Q: The target is the rpiR-type helix-turn-helix domain of the Escherichia coli transcriptional regulator HexR: MNMLEKIQSQLEHLSKSERKVAEVILASPDNAIHSSIAAMALEANVSEPTVNRFCRSMDTRGFPDFKLHLAQSLANG

The starting binder is an antibody Fv, with heavy (HC) and light (LC) chains each numbered sequentially: VH: QVQLVQSGAEVKKPGSSVKVSCKASGYTFTNSYISWVRQAPGQGLEYLGIISSRSGNTNYNEKFKGRVTITADKSTSTAYMELSSLRSEDTAVYYCAREPRPTVDGRNPFDVWGQGTMVTVSS VL: DVVMTQSPLSLPVTLGQPASISCRSSQSLTDFVFNTFLYWFQQRPGQSPRRLIYEASKRSSGVPDRFSGSGSGTDFTLKISRVEAEDVGVYYCMQSLHMPITFGQGTKLEIK

Folding the sequences together gives this model.
Amino acid sequence: MNMLEKIQSQLEHLSKSERKVAEVILASPDNAIHSSIAAMALEANVSEPTVNRFCRSMDTRGFPDFKLHLAQSLANG
Amino acid sequence: QVQLVQSGAEVKKPGSSVKVSCKASGYTFTNSYISWVRQAPGQGLEYLGIISSRSGNTNYNEKFKGRVTITADKSTSTAYMELSSLRSEDTAVYYCAREPRPTVDGRNPFDVWGQGTMVTVSS
Amino acid sequence: DVVMTQSPLSLPVTLGQPASISCRSSQSLTDFVFNTFLYWFQQRPGQSPRRLIYEASKRSSGVPDRFSGSGSGTDFTLKISRVEAEDVGVYYCMQSLHMPITFGQGTKLEIK
């Protein structure tokens, strides 16, 4: 299951704030790969710790690790 | 052709507020972020905060918590920064700067700067 | 906050000679997909800052090729291969990985 499919399958299990992060990423996955954690937090209107909690909910170690997995999913598509 | 034009210099008394405008032209205003940076005389650059011109989402430097408010008016393509409870150490040149939305080439923060607005706080 | 430390803070240089400015961050600014959230700005006397370099090494439009940026992780360098009179001013590094955005203290370049 690629990262985009994983995000969609987990939407109902995310907190309200974590879902805001998911929606920003699903709307523009390419932009998410190039984003800083600060920019992602601003776009989603959440804190940087919330971005990292979302990444941990996706079974990644944090935003840098999450972006690596996301990039791999986009390259295989 | 992309320009950010700021409002004119201001002289303020301690305890008052100042509101600086930053009018954007030459691009689609809602495709960017506007940040505010200040520079006290002879000093370095200090970040105040940012607004998304599209959503109105903001983030502020915690150093200025409660004193800084950044807004945007899409209809006039203008961002505003208001600093309240002014002190003499707030005497500085205040700049606005643009960050276009990220592309595949990455982020391009502060690719265009306003001309600066001198704010002098004195009794 | 991410601390940005520049050296030197004062840089007198002879016209036509190279100049080099160092910037160190308190945290890595490079991620696993090779984004680098490090930028260089030039501020000429009496002017607004102008961005020279984005993503540590990419020149902004209109910046002469005598300016180059390099580095990764926590250590970054701005080089001017041959200093010209118009290069006088203050140079700042900046990080945009974490809020608040932070700048180095600045390096004042002067012709001696």

Where do they meet?

A: The site includes target residues from Ile33 to Glu48 and a helical patch from Pro64 to Leu68. HC loops reach target Leu42 and Glu43, while LC loops cover target Ser35 to Ala38 and the helical patch. All structures and binding effects here are computed, not measured.

Q: What happens with phenylalanine in place of HC Arg107?

A: This CDR-H3 arginine hydrogen-bonds to target Ser36 and rests against Ala39. The swap is expected to hurt, so the parent sequence, the best design so far, stays. Phenylalanine only grazes target His34, Ser36 and Ala39, suggesting that a rigid ring suits this largely polar spot poorly.

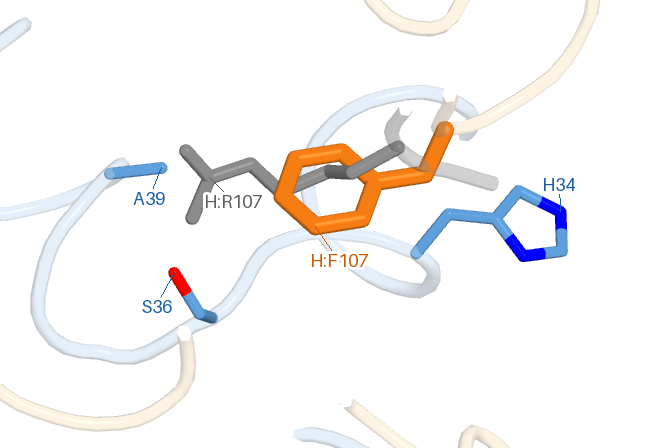
Phenylalanine (orange) in place of HC Arg107 (gray), with target His34, Ser36 and Ala39 in blue. Only one of the repeated predictions is pictured each time, with dashes for its possible hydrogen bonds; a bond that most other predictions lack is treated as absent in the text.

Q: And aspartate in place of LC Leu97?

A: The leucine, in CDR-L3, touches target Ser36 and shares a backbone hydrogen bond with Ala38. This design is predicted to bind more tightly and becomes the parent sequence. Aspartate keeps only the backbone bond. Its charge may suit the surroundings, though no new contact explains the gain.

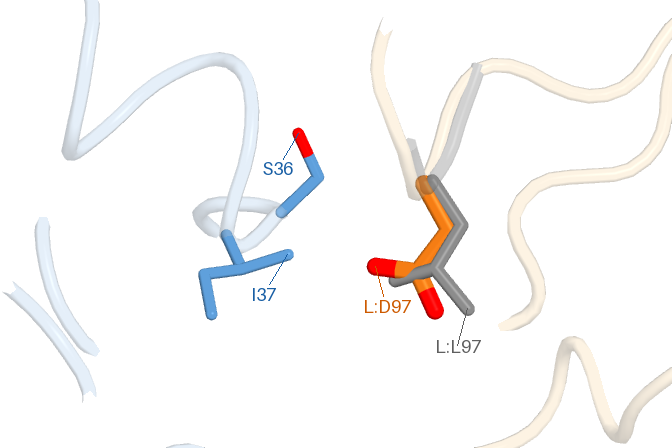
Aspartate in place of LC Leu97, with target Ser36 and Ile37.

Q: What about leucine in place of LC Phe32?

A: That CDR-L1 ring lies against target Pro64, Asp65 and Leu68. Predicted binding is about the same, and the swap is dropped. Leucine reaches only target Leu68, so that hydrophobic contact may be enough.

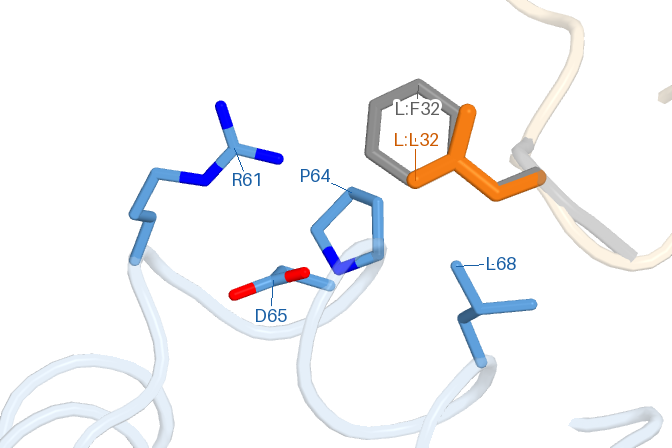
Leucine in place of LC Phe32, with target Arg61, Pro64, Asp65 and Leu68.

Q: How does threonine fare in place of HC Asn57?

A: From CDR-H2, asparagine hydrogen-bonds to the backbone of target Leu42 and Glu43 and touches Asn45. The design is predicted to bind more weakly, so asparagine stays. Threonine touches target Leu42 and bonds to Asn45, but loses both backbone bonds, probably because it lacks the amide's reach.

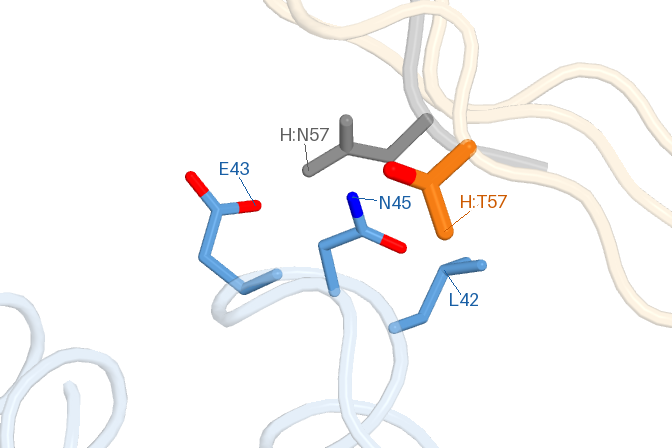
Threonine in place of HC Asn57, with target Leu42, Glu43 and Asn45.

Q: Suppose a design has threonine in place of HC Tyr33, tyrosine in place of HC Thr103 and leucine in place of LC Val33?

A: HC Tyr33, in CDR-H1, touches target Leu42 and hydrogen-bonds to Glu43. HC Thr103 grazes target His34, and LC Val33 meets target Ile33, Lys67 and Leu68. Together the swaps are expected to help, and all three enter the parent sequence.

HC Thr33 hardly reaches target Leu42, whereas HC Tyr103 lies against target Asn31, His34 and Ser35, with a backbone bond to Asn31. LC Leu33 contacts target Lys67, Leu68 and Ala71. The longer aliphatic chain may cover that helix better, but no single swap can be credited.

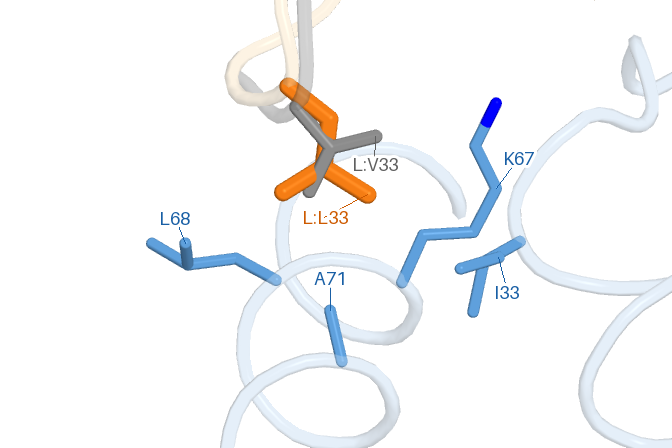
Leucine in place of LC Val33, with target Ile33, Lys67, Leu68 and Ala71.

Q: What of methionine in place of HC Thr33, glutamine in place of HC Tyr103 and isoleucine in place of LC Met99?

A: The HC residues start with the contacts just described, while LC Met99 touches target Ala38 and bonds through its backbone to Glu48. Little change in binding is expected, and the parent sequence stands. HC Met33 settles against target Leu42, HC Gln103 touches only target Asn31, and LC Ile99 adds packing against target Glu48. Gains and losses may cancel.

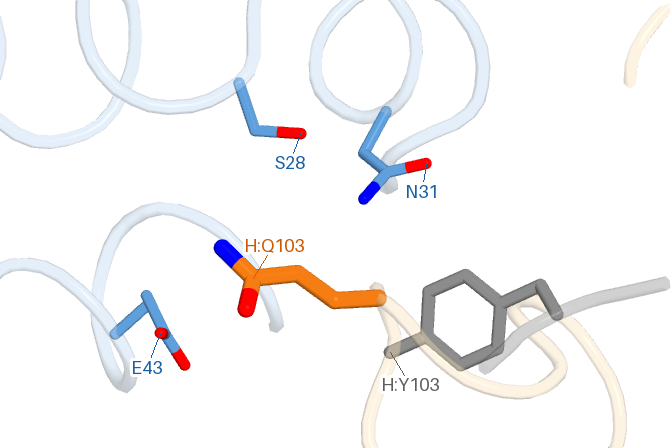
Glutamine in place of HC Tyr103, with the old binder overlaid on the new pose and target Ser28, Asn31 and Glu43 drawn.

Q: And proline in place of HC Tyr103?

A: This removes the CDR-H3 ring that meets target Asn31, His34 and Ser35. Tighter binding is predicted, and proline is carried forward. It makes no lasting target contact. LC Asn35 regains packing against target His34, while HC Arg107 loses its bond to target Ser36. Proline restricts the backbone, so it may favor a useful loop shape.

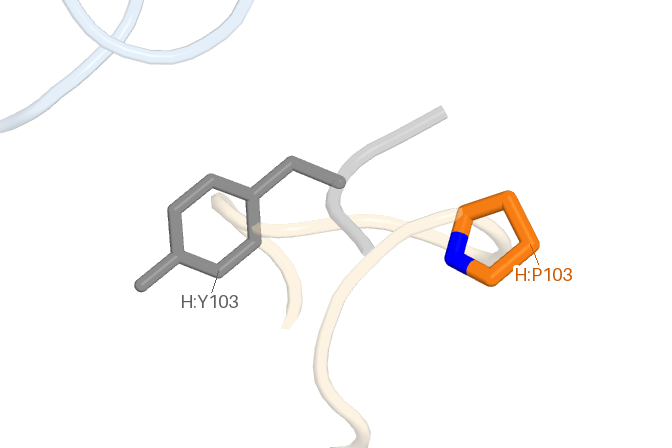
Proline in place of HC Tyr103, with the old binder overlaid on the new pose and no target residue near enough to draw.

Q: What does leucine do in place of HC Arg107?

A: In this parent sequence, arginine just leans on target His34. The swap is expected to be neutral and is not kept. Leucine only brushes that histidine, which suggests the position now contributes little.

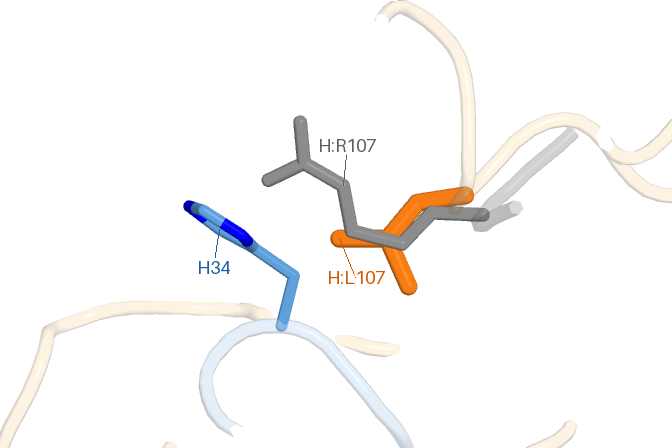
Leucine in place of HC Arg107, with target His34.

Q: How about asparagine in place of LC Phe37?

A: This CDR-L1 ring covers the target loop at Ser35 and Ser36. The design is predicted to bind far more weakly, so phenylalanine remains. Asparagine scarcely reaches target Ser36, and neighboring LC residues lose contacts with target His34, Lys67 and Leu68. The ring probably both covers the target and braces its own loop.

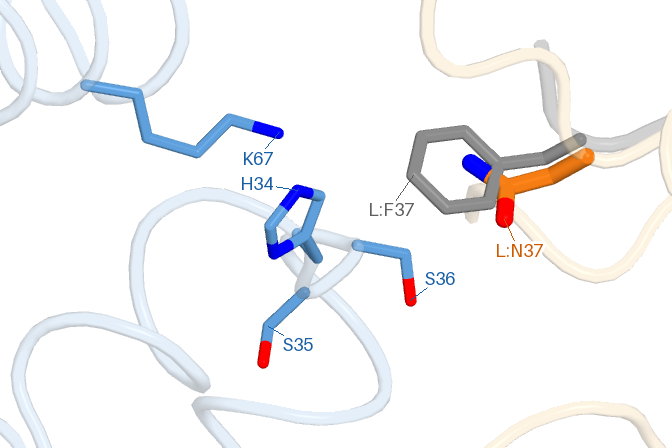
Asparagine in place of LC Phe37, with target His34, Ser35, Ser36 and Lys67.

Q: And arginine in place of LC His98?

A: Histidine, in CDR-L3, sits against target Ile37 and hydrogen-bonds to Glu48. Predicted binding holds level, leaving the parent sequence unchanged. Arginine only skims target Ile37, Ala38 and Glu48; attraction to the glutamate might offset the lost contacts.

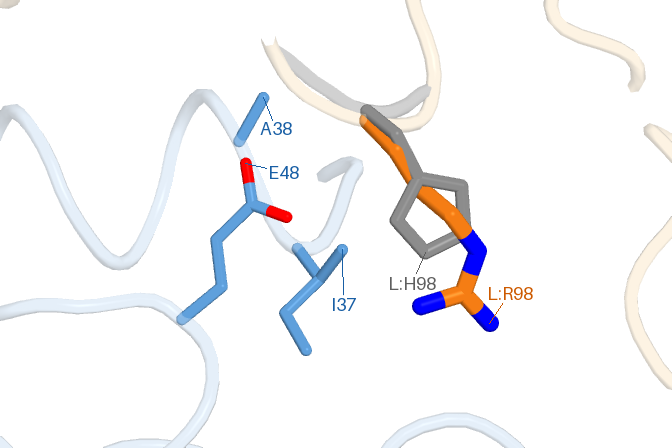
Arginine in place of LC His98, with target Ile37, Ala38 and Glu48.

Q: What follows from glutamate in place of HC Arg101?

A: This CDR-H3 arginine forms a salt bridge with target Glu43 in the starting design but has no stable partner in the parent sequence. The swap is expected to hurt and is set aside. The new glutamate lies near target Glu43, so repulsion is the likely cause.

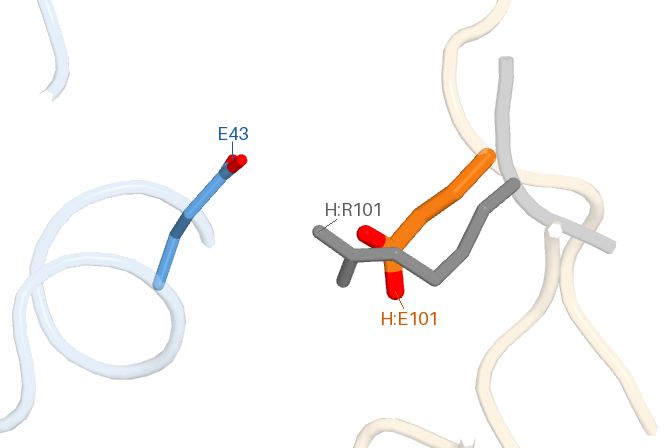
Glutamate in place of HC Arg101, with target Glu43.

Q: What about valine in place of LC Ser96?

A: Serine's backbone, in CDR-L3, hydrogen-bonds to target Ser36. No real change in binding is predicted, and serine stays. Valine makes the same bond, which presumably depends little on the side chain.

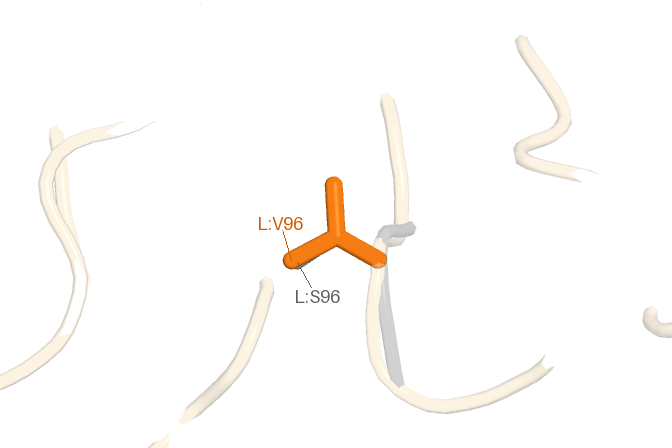
Valine in place of LC Ser96, with no target residue near enough to draw.

Q: And glutamate in place of HC Pro102?

A: This CDR-H3 proline has no persistent target contact. The swap is expected neither to help nor to hurt, so it is left out. Glutamate finds no partner either, which may be why.

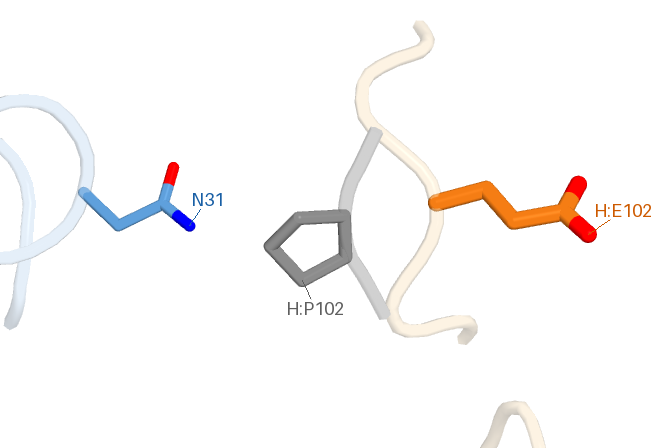
Glutamate in place of HC Pro102, with target Asn31.

Q: How does serine fare in place of LC Asp97?

A: Aspartate shares a backbone hydrogen bond with target Ala38. With serine, the design is predicted to bind more weakly, and aspartate is retained. The bond survives, so it cannot explain the difference. Since aspartate outperforms both leucine and serine, its negative charge may matter, perhaps by complementing the positive end of the target helix beginning at Ile37.

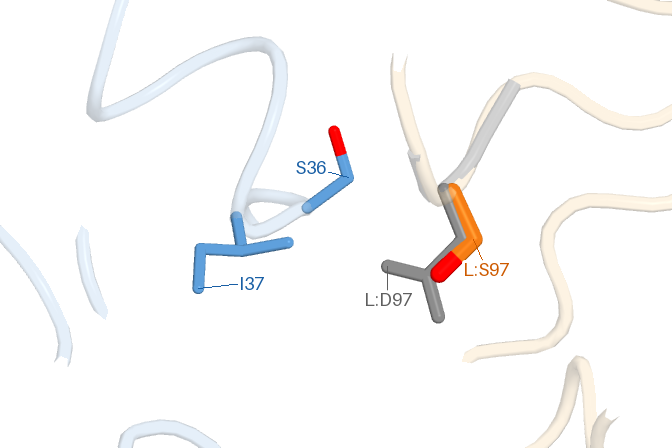
Serine in place of LC Asp97, with target Ser36 and Ile37.

Q: Which design comes out best overall?

A: The one carrying HC Thr33, HC Pro103, LC Leu33 and LC Asp97. It is predicted to bind far more tightly than the start, with a confidently modelled interface.

Its sequence is: VH: QVQLVQSGAEVKKPGSSVKVSCKASGYTFTNSTISWVRQAPGQGLEYLGIISSRSGNTNYNEKFKGRVTITADKSTSTAYMELSSLRSEDTAVYYCAREPRPPVDGRNPFDVWGQGTMVTVSS VL: DVVMTQSPLSLPVTLGQPASISCRSSQSLTDFLFNTFLYWFQQRPGQSPRRLIYEASKRSSGVPDRFSGSGSGTDFTLKISRVEAEDVGVYYCMQSDHMPITFGQGTKLEIK

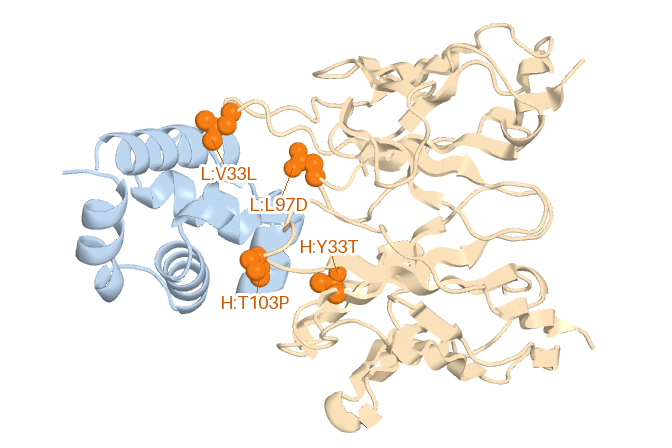
The whole final complex, with the target pale blue, the binder pale orange and side chains that differ from the start as orange spheres.

Q: So what does this target want from a binder?

A: The predictions favor a broad CDR-L1 surface: a large hydrophobic ring at LC position 37 over target Ser35 and Ser36, and hydrophobic side chains at LC positions 32 and 33 around target Leu68. Beside them, LC Asp31 pairs with target Lys67 and LC Asn35 bonds to target Ile33 and His34, though neither is tested by a swap.

CDR-L3 holds target Ser36, Ala38 and Glu48 largely through backbone bonds. It tolerates the swaps at LC positions 96 and 98, but aspartate is preferred at 97.

On the HC, the predictions favor an amide at position 57 for the backbone of target Leu42 and Glu43, and proline over tyrosine at HC position 103. HC Ile50 covers target Leu42, and HC Arg54 forms a salt bridge with target Glu43.

They disfavor negative charge near target Glu43, phenylalanine at HC position 107, at least in the starting design, and above all a small polar residue in place of LC Phe37.